The target was the toxin-antitoxin biofilm protein TabA from Prevotella, possibly a single domain of it.

Target sequence: MHQQSTDKGKMIIADLNAASRYYALHPRMKELMEYILHHDFNGQEAGRITLDGGSLFINLDEVELRPKDRQRLEFHKRYIDVQVPLLKEETMGWTPISGLGIPDIAYRSDTDCGFYTQEAKEYFKVRPGQFVLFFPEDAHAPVIGEGRQRKLVGKIRI

Starting minibinder: GHTVEQHFKSAAALDLLIDLLARHQPRGFRNLRFRLAAGDDDDDDEAEVENLDDLLDALRAARAADDDDDGKLRRFRFTFTDEQYDEYVRILQ

Structure prediction before any mutation:
């Protein structure tokens, strides 16, 4: 039986202690996840942590969580996102990009980002101790909640 | 320095930019040159805002003005120093 997929998203959410189950998804995944698992980010300043130039890095972000109705979908084409909340639970929105049409803010290759004003189709919660993978097929609306968050946004160049 | 000019379809897309800046609070956005123009306007004056709060106020004022310019593209343009540009790129990643 063949089945033509109508769900083109590839998003994964999992516990960090099970990260090795996902290492086969990209040759650089193990390197990135091992860094995240063995590095203490407590007290580190926000900013970019470069592991291999533009091919592999982590942005350590300090951000204000925002109400659900303020967050809209973003997408990337050149990187896999590995997102890890560090302080508290964060809600994220998700939608496969294939159904979204023309972005409301156009994709730019220098920032590797574009945006849609549509709301996400699905929402889920991610806690410290977990991670999320977003692939280019996964439009996502991160940083939903209340209060301050520290989080990692790992980037693996495709 | 770097010039980033972006077209967007409606004033509602400004809400995305405003929220992005507000949630990340970029520290290097001081004495920032920017321009926000309605679609086919030829030449608006470039402005300098002293800090992020002033930029957010200007963007919010533009958002609130009105959006009855159906069919007009809107543009924003930042003229960044190298350091401002690096921070902007990181925010979007």

All structures and binding outcomes here were predicted by computation, not measured.

The first round made two changes in the binder's third helix, Tyr85→His + Leu92→Met. Tyr85 had hydrogen-bonded to the target's Asp110, and Leu92 had rested against its Thr111, Cys113 and Phe115. Relative to the starting design, predicted affinity was raised, and this variant became the working design. His85 kept the hydrogen bond and also nestled against Asp110, while Met92 retained Thr111 and Phe115 but not Cys113. A compact polar ring and a flexible hydrophobic chain may have fitted this surface more easily, though neither change was tested alone.

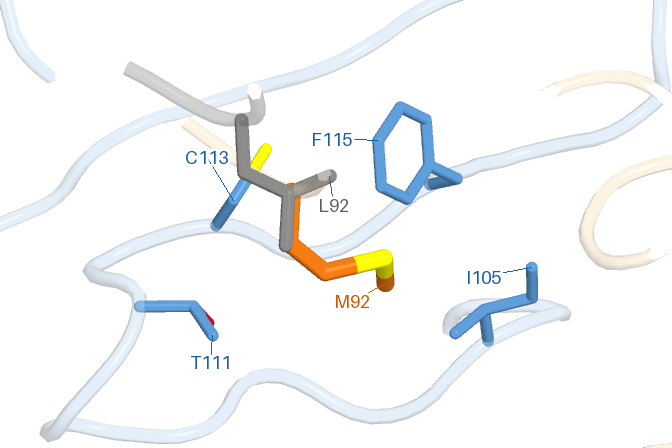
Leu92→Met near the target's Ile105, Thr111, Cys113 and Phe115, with the old side chain in gray, the new one in orange and target residues in blue. The close-ups each come from a single predicted structure, whose polar contacts are dashed; the text counts only contacts that most of the models share.

Round two tried Tyr88→His in the same helix, where the tyrosine had lain against the target's Thr111. With this change, the binder was expected to bind far less avidly, so Tyr88 stayed. The histidine only grazed Thr111, and the binder's neighboring Val89 lost touch with it too. The smaller, more polar ring probably covered the threonine too poorly to hold this part of the helix in place.

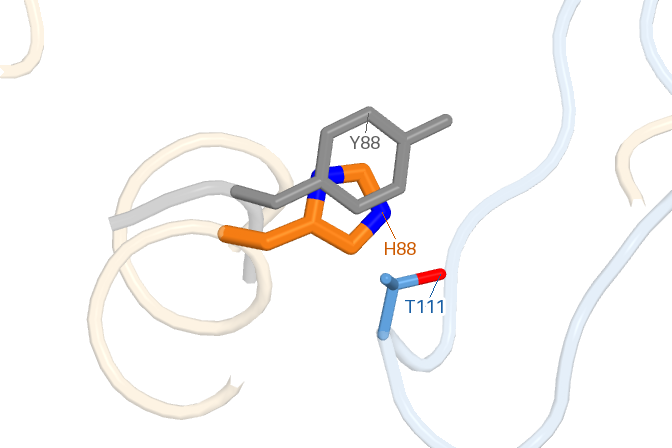
Tyr88→His beside the target's Thr111.

Round three combined Leu16→Met + Gln93→Met. Leu16, in the binder's first helix, had touched the target's Arg72, Ile105 and Phe115, and the C-terminal Gln93 had hydrogen-bonded to the target's Arg48. The variant's predicted affinity came out behind the working design's, and both changes were dropped. Met16 kept the leucine's partners and also reached Tyr116 and Thr117, while Met93 traded the hydrogen bond for contact with the target's Phe57 and Tyr79. The lost bond or methionine's extra flexibility could have outweighed the wider contact.

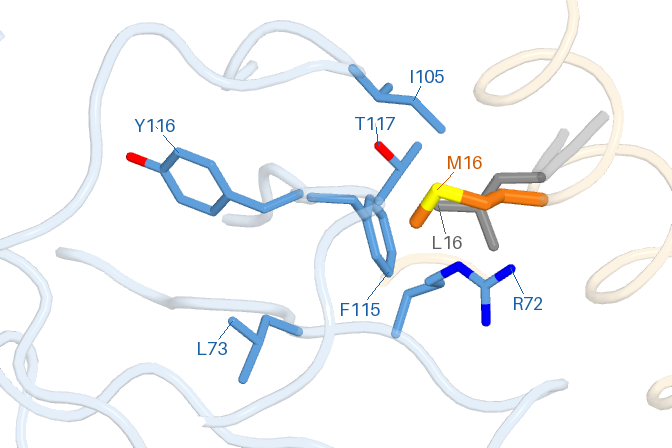
Leu16→Met among the target's Arg72, Ile105, Phe115, Tyr116 and Thr117.

In round four, Arg23→Ser replaced a first-helix arginine that had leaned on the target's Arg66, putting two positive charges close together. Modelled binding stayed about where it was, and the working design kept Arg23. Serine removed the like-charge pairing, still touched Arg66 and hydrogen-bonded to the backbone of the target's Glu64. However, the binder's Leu16 and Leu20 slipped off the target's Phe115, so gains and losses may have cancelled.

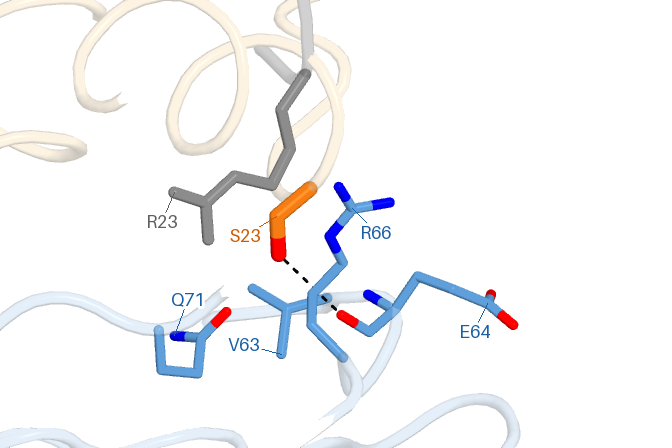
Arg23→Ser with the target's Val63, Glu64, Arg66 and Gln71.

Round five tested Gln6→Phe in the binder's first strand. The glutamine had sat against the target's Ile105 and Arg108 and hydrogen-bonded to the backbone of Ala106 in the same loop. The computed verdict was reduced binding, and the change was discarded. Phe6 found no lasting partner, and backbone hydrogen bonds were lost between the binder's His7 and Ala106 and between its Lys9 and the target's Asp104. The glutamine amide probably helped align the strand with this loop, which a phenyl ring could not do.

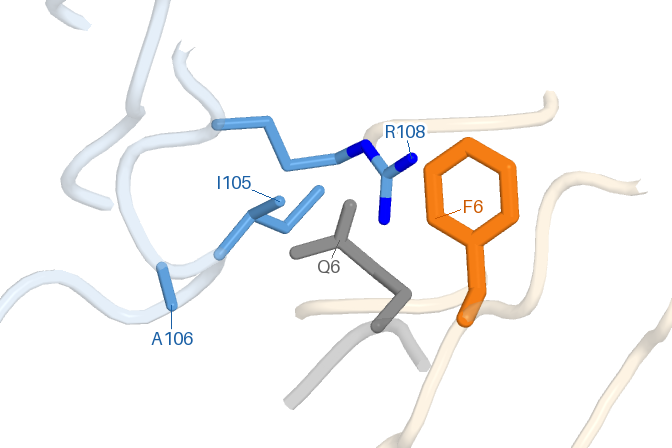
Gln6→Phe near the target's Ile105, Ala106 and Arg108.

Round six paired Glu5→Ser + Tyr88→Phe. The binder's Glu5 had made a backbone hydrogen bond to the target's Arg108, and Tyr88 had covered the target's Thr111. Relative to the working design, predicted affinity was lowered, and neither change was kept. Both new residues preserved those contacts, yet the binder's His7 and Lys9 again lost their backbone bonds to the target. Removing a negative charge near Arg108 may have loosened the strand, but the loss of the tyrosine hydroxyl could not be ruled out as the cause.

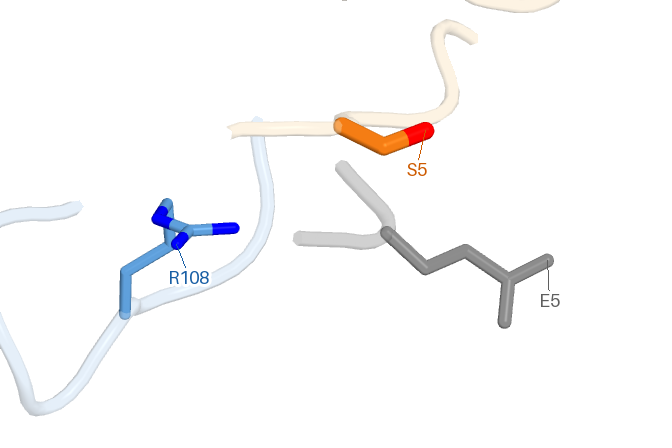
Glu5→Ser beside the target's Arg108.

Round seven returned to the third helix with Met92→Ile, where the methionine had contacted the target's Thr111 and Phe115. With isoleucine, the binder was predicted to bind much less avidly, so Met92 remained. Ile92 touched both residues and Cys113 as well, just as the original leucine had, so the contacts did not explain the drop. Unlike leucine and methionine, isoleucine branches right next to the backbone, which may have suited the helix or this patch poorly.

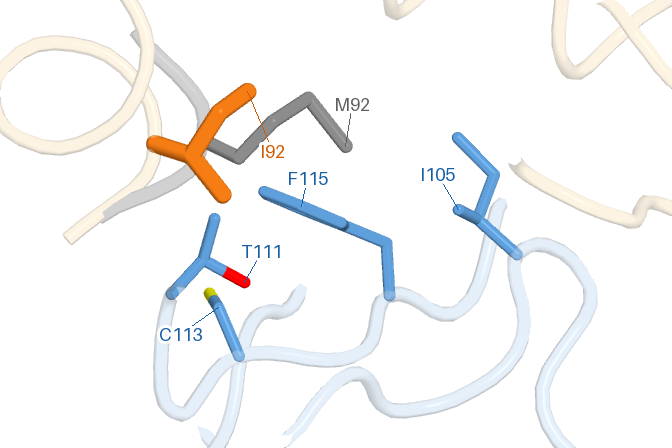
Met92→Ile with the target's Ile105, Thr111, Cys113 and Phe115.

Round eight tried Leu17→Phe in the binder's first helix, at a position that had only brushed the target's Ile105. The variant came out ahead in predicted affinity and became the working design. Phe17 was just as marginal a contact, but the binder's Lys9 gained a hydrogen bond to the backbone of the target's Ile102. The benefit was perhaps indirect, with the larger ring adjusting how the helix and the loop before it sat.

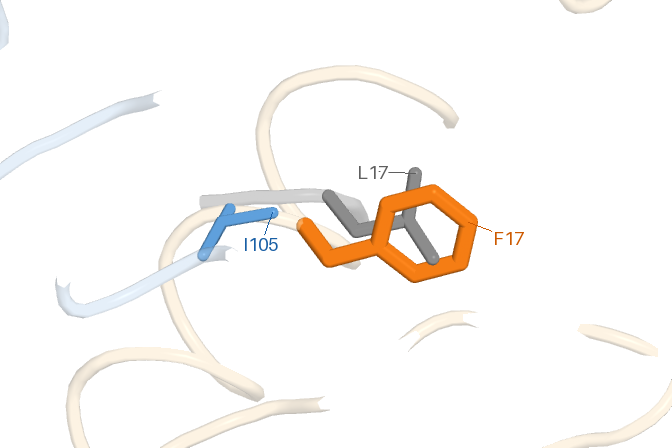
Leu17→Phe near the target's Ile105.

Round nine brought Phe8→Leu + Leu20→Ile. Phe8, in the binder's first strand, had rested on the target's Ile105, and Leu20, in the first helix, on the target's Phe115. Modelled binding got better, and both changes were carried forward. Each new side chain kept its predecessor's partner, while the binder's Gln6 settled against the target's Arg108 and its Val89 against the target's Asp110. Reshaping these hydrophobic contacts may have let the binder sit closer, although the gain could not be assigned to either change.

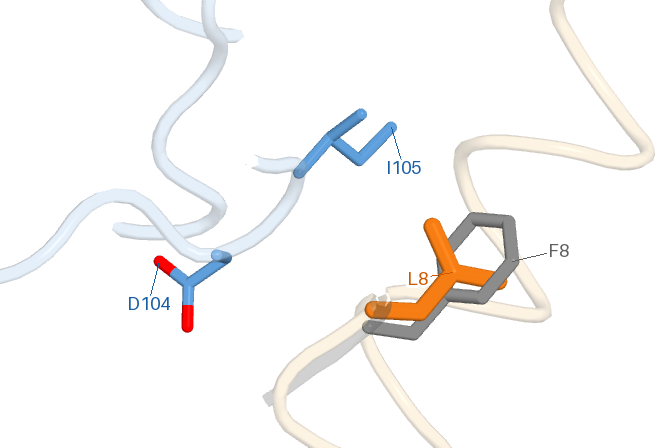
Phe8→Leu beside the target's Asp104 and Ile105.

Round ten tested Lys9→Leu + Val89→Asn. Lys9, in the loop after the binder's first strand, had held the target's Asp104 through packing, a salt bridge and a backbone hydrogen bond, and had also bonded to the backbone of Ile102. Val89 had touched the target's Asp110 and Thr111. The predicted verdict was greatly reduced binding, and the pair was dropped. Neither new residue stayed in contact, and the binder's Glu5 and Gln6 let go of the target's Arg108. Leucine could not replace lysine's polar side-chain bonds, and asparagine offered less nonpolar surface than valine, so either may have been responsible.

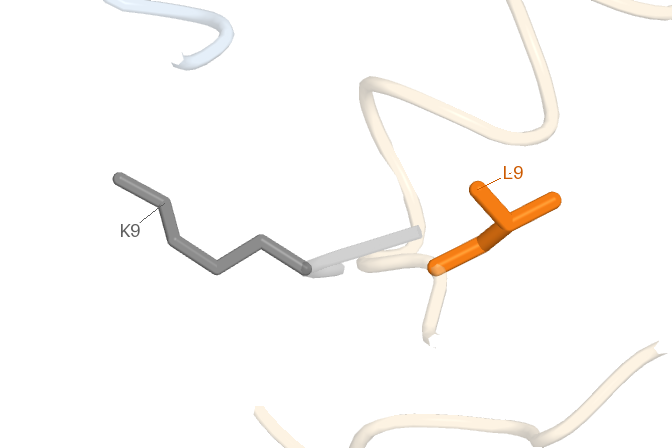
Lys9→Leu, with the old binder laid onto the new pose and no target residue near enough to be drawn.

Round eleven combined Val4→Asp + Ala13→Ile. Val4, in the binder's first strand, had lain along the target's Arg108, and Ala13, in the first helix, against the target's Asp104. Compared with the working design, computed affinity was sharply lowered, and neither change was retained. The binder shifted on the target: Asp4 made no stable contact, Ile13 met Ile105 instead of Asp104, and the binder's Glu5 and Gln6 lost their hydrogen bonds to that loop. Aspartate may have disrupted the strand despite its charge complementing Arg108, or isoleucine may have been too bulky for the alanine's space.

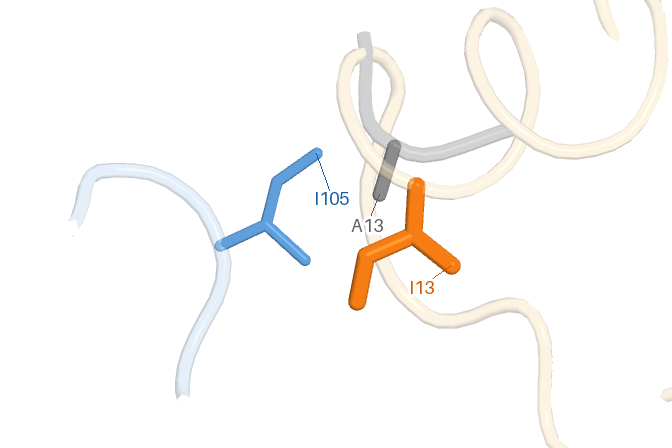
Ala13→Ile by the target's Ile105, with the old binder laid onto the new pose.

Round twelve tried Lys9→Gln alone, replacing the lysine that had bonded to the target's Asp104 and Ile102. With glutamine, the binder was expected to bind about as before, and the working design kept Lys9. Gln9 lost the salt bridge and the bond to Ile102, but lay against both residues and preserved the backbone hydrogen bond with Asp104. The salt bridge therefore seemed dispensable when a long, neutral polar side chain filled the space.

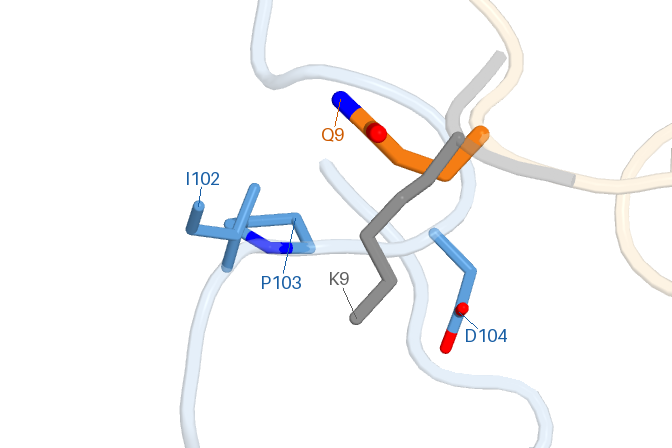
Lys9→Gln with the target's Ile102, Pro103 and Asp104.

In round thirteen, His85→Val replaced the third-helix histidine that had touched and hydrogen-bonded to the target's Asp110. The variant fell behind the working design in predicted affinity and was set aside. Val85 made no persistent contact with the target. Tyrosine and histidine could both reach the aspartate and donate a hydrogen bond, and the short, nonpolar valine probably suffered from doing neither.

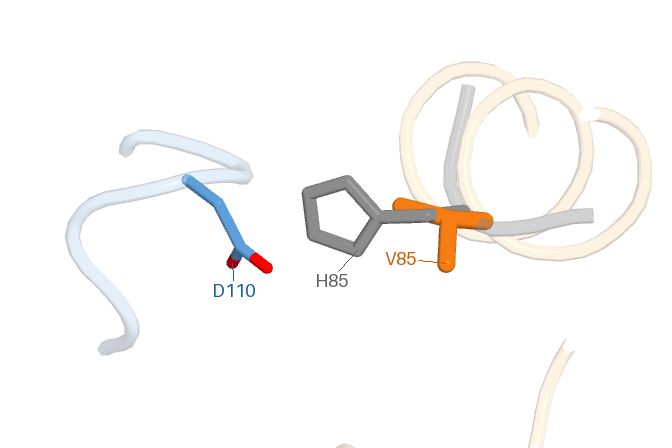
His85→Val beside the target's Asp110.

Round fourteen tested Leu16→Ala, where the leucine had by then been touching the target's Arg72, Ile105, Phe115 and Thr117. Modelled binding got worse, so Leu16 stayed. Alanine reached only Arg72, and a new salt bridge from the binder's Asp19 to that arginine did not make up the difference. The methyl group likely left the hydrophobic surface of Ile105 and Phe115 underfilled.

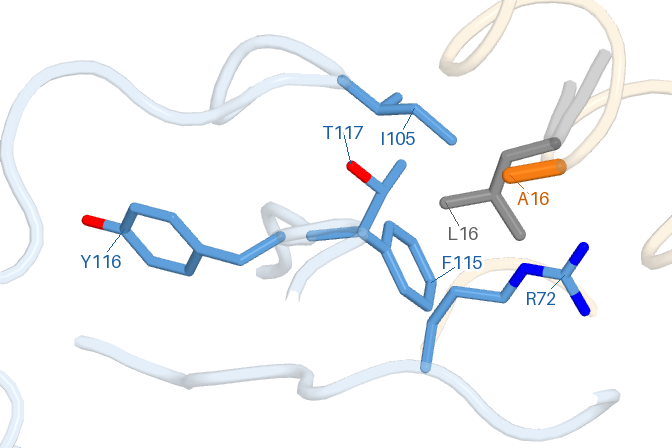
Leu16→Ala among the target's Arg72, Ile105, Phe115, Tyr116 and Thr117.

Round fifteen made the change Arg23→Lys. The binder's arginine had sat against the like-charged Arg66 of the target and hydrogen-bonded to the target's Gln71. The computed verdict was essentially unchanged binding, and Arg23 was left in place. Lysine reproduced the same contacts, including the charge pairing. Since serine had also made little difference, this position appeared to contribute little overall.

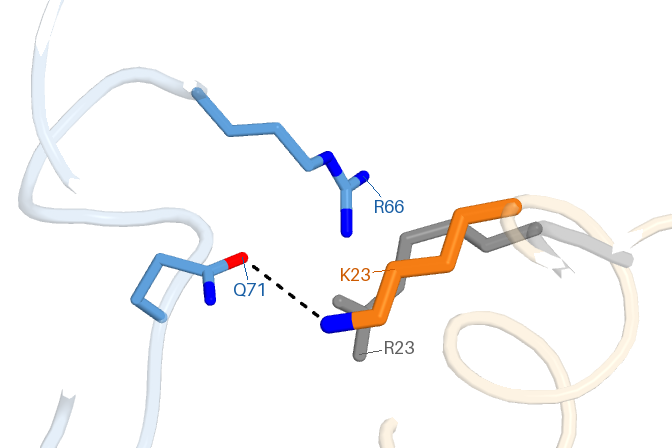
Arg23→Lys with the target's Arg66 and Gln71.

Round sixteen tried Lys9→Glu, reversing the charge of the residue that had formed a salt bridge with the target's Asp104 and bonded to its Ile102. Relative to the working design, predicted affinity was greatly lowered, and the change was rejected. Glu9 kept its packing and backbone bond with Asp104 but lost the other two interactions, and the binder's Gln6 came away from the target's Ile105, Ala106 and Arg108. Because the similarly sized glutamine had been tolerated, repulsion from Asp104 was the likely cause.

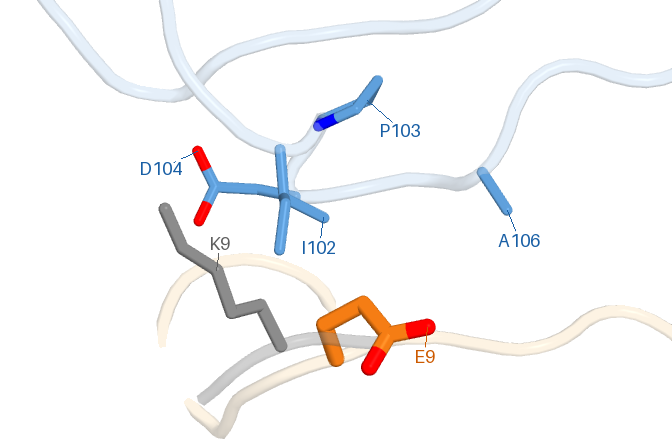
Lys9→Glu near the target's Ile102, Pro103, Asp104 and Ala106.

Round seventeen tested Lys9→Arg, again replacing the lysine that had engaged the target's Asp104 and Ile102. With arginine, the binder was predicted to bind more avidly, and this became the working design. Arg9 lay against Ile102 and kept the backbone bond with Asp104, though it formed no salt bridge. The binder's Ala12 also gained contact with the target's Thr117. The long side chain may have covered Ile102 well while keeping a favorable charge near the aspartate.

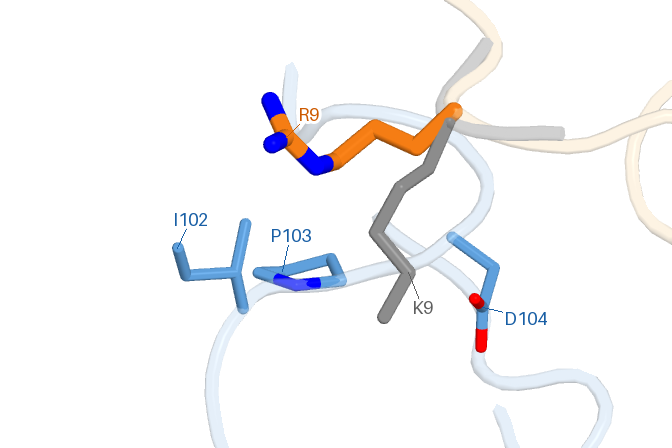
Lys9→Arg with the target's Ile102, Pro103 and Asp104.

That design was the best overall, carrying Phe8→Leu + Lys9→Arg + Leu17→Phe + Leu20→Ile + Tyr85→His + Leu92→Met. It was predicted to bind far better than the starting design, and its interface was modelled with confidence.

Final sequence: GHTVEQHLRSAAALDLFIDILARHQPRGFRNLRFRLAAGDDDDDDEAEVENLDDLLDALRAARAADDDDDGKLRRFRFTFTDEQHDEYVRIMQ

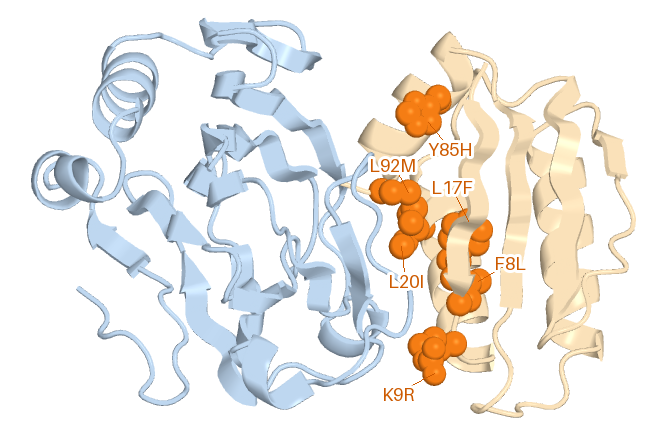
The whole final complex, with the target in pale blue, the binder in pale orange and the side chains that differ from the start as orange spheres.

The predictions favored a binder whose first strand and following loop, positions 4 to 9, ran along the target's loop from Ile102 to Arg108, held by hydrogen bonds to Asp104, Ala106 and Arg108. Position 6 did better with glutamine's hydrogen-bonding amide than with an aromatic ring. Position 9 did best with arginine, accepted lysine or glutamine, and fared very poorly with a negative charge beside Asp104. Val4, Glu5 and the small Ala13 seemed safest left alone, although they were replaced only in paired changes.

The target's Ile105 and Phe115 called for hydrophobic side chains, supplied by the binder's Leu8, Leu16 and Ile20, with Phe17 apparently helping indirectly. In the third helix, the predictions favored a hydrogen-bond donor such as histidine at position 85 for the target's Asp110, Tyr88 and Val89 over its Thr111, and methionine at position 92 against Thr111 and Phe115. They argued against alanine at 16, valine at 85, histidine at 88 and isoleucine at 92, while position 23 accepted arginine, lysine or serine about equally.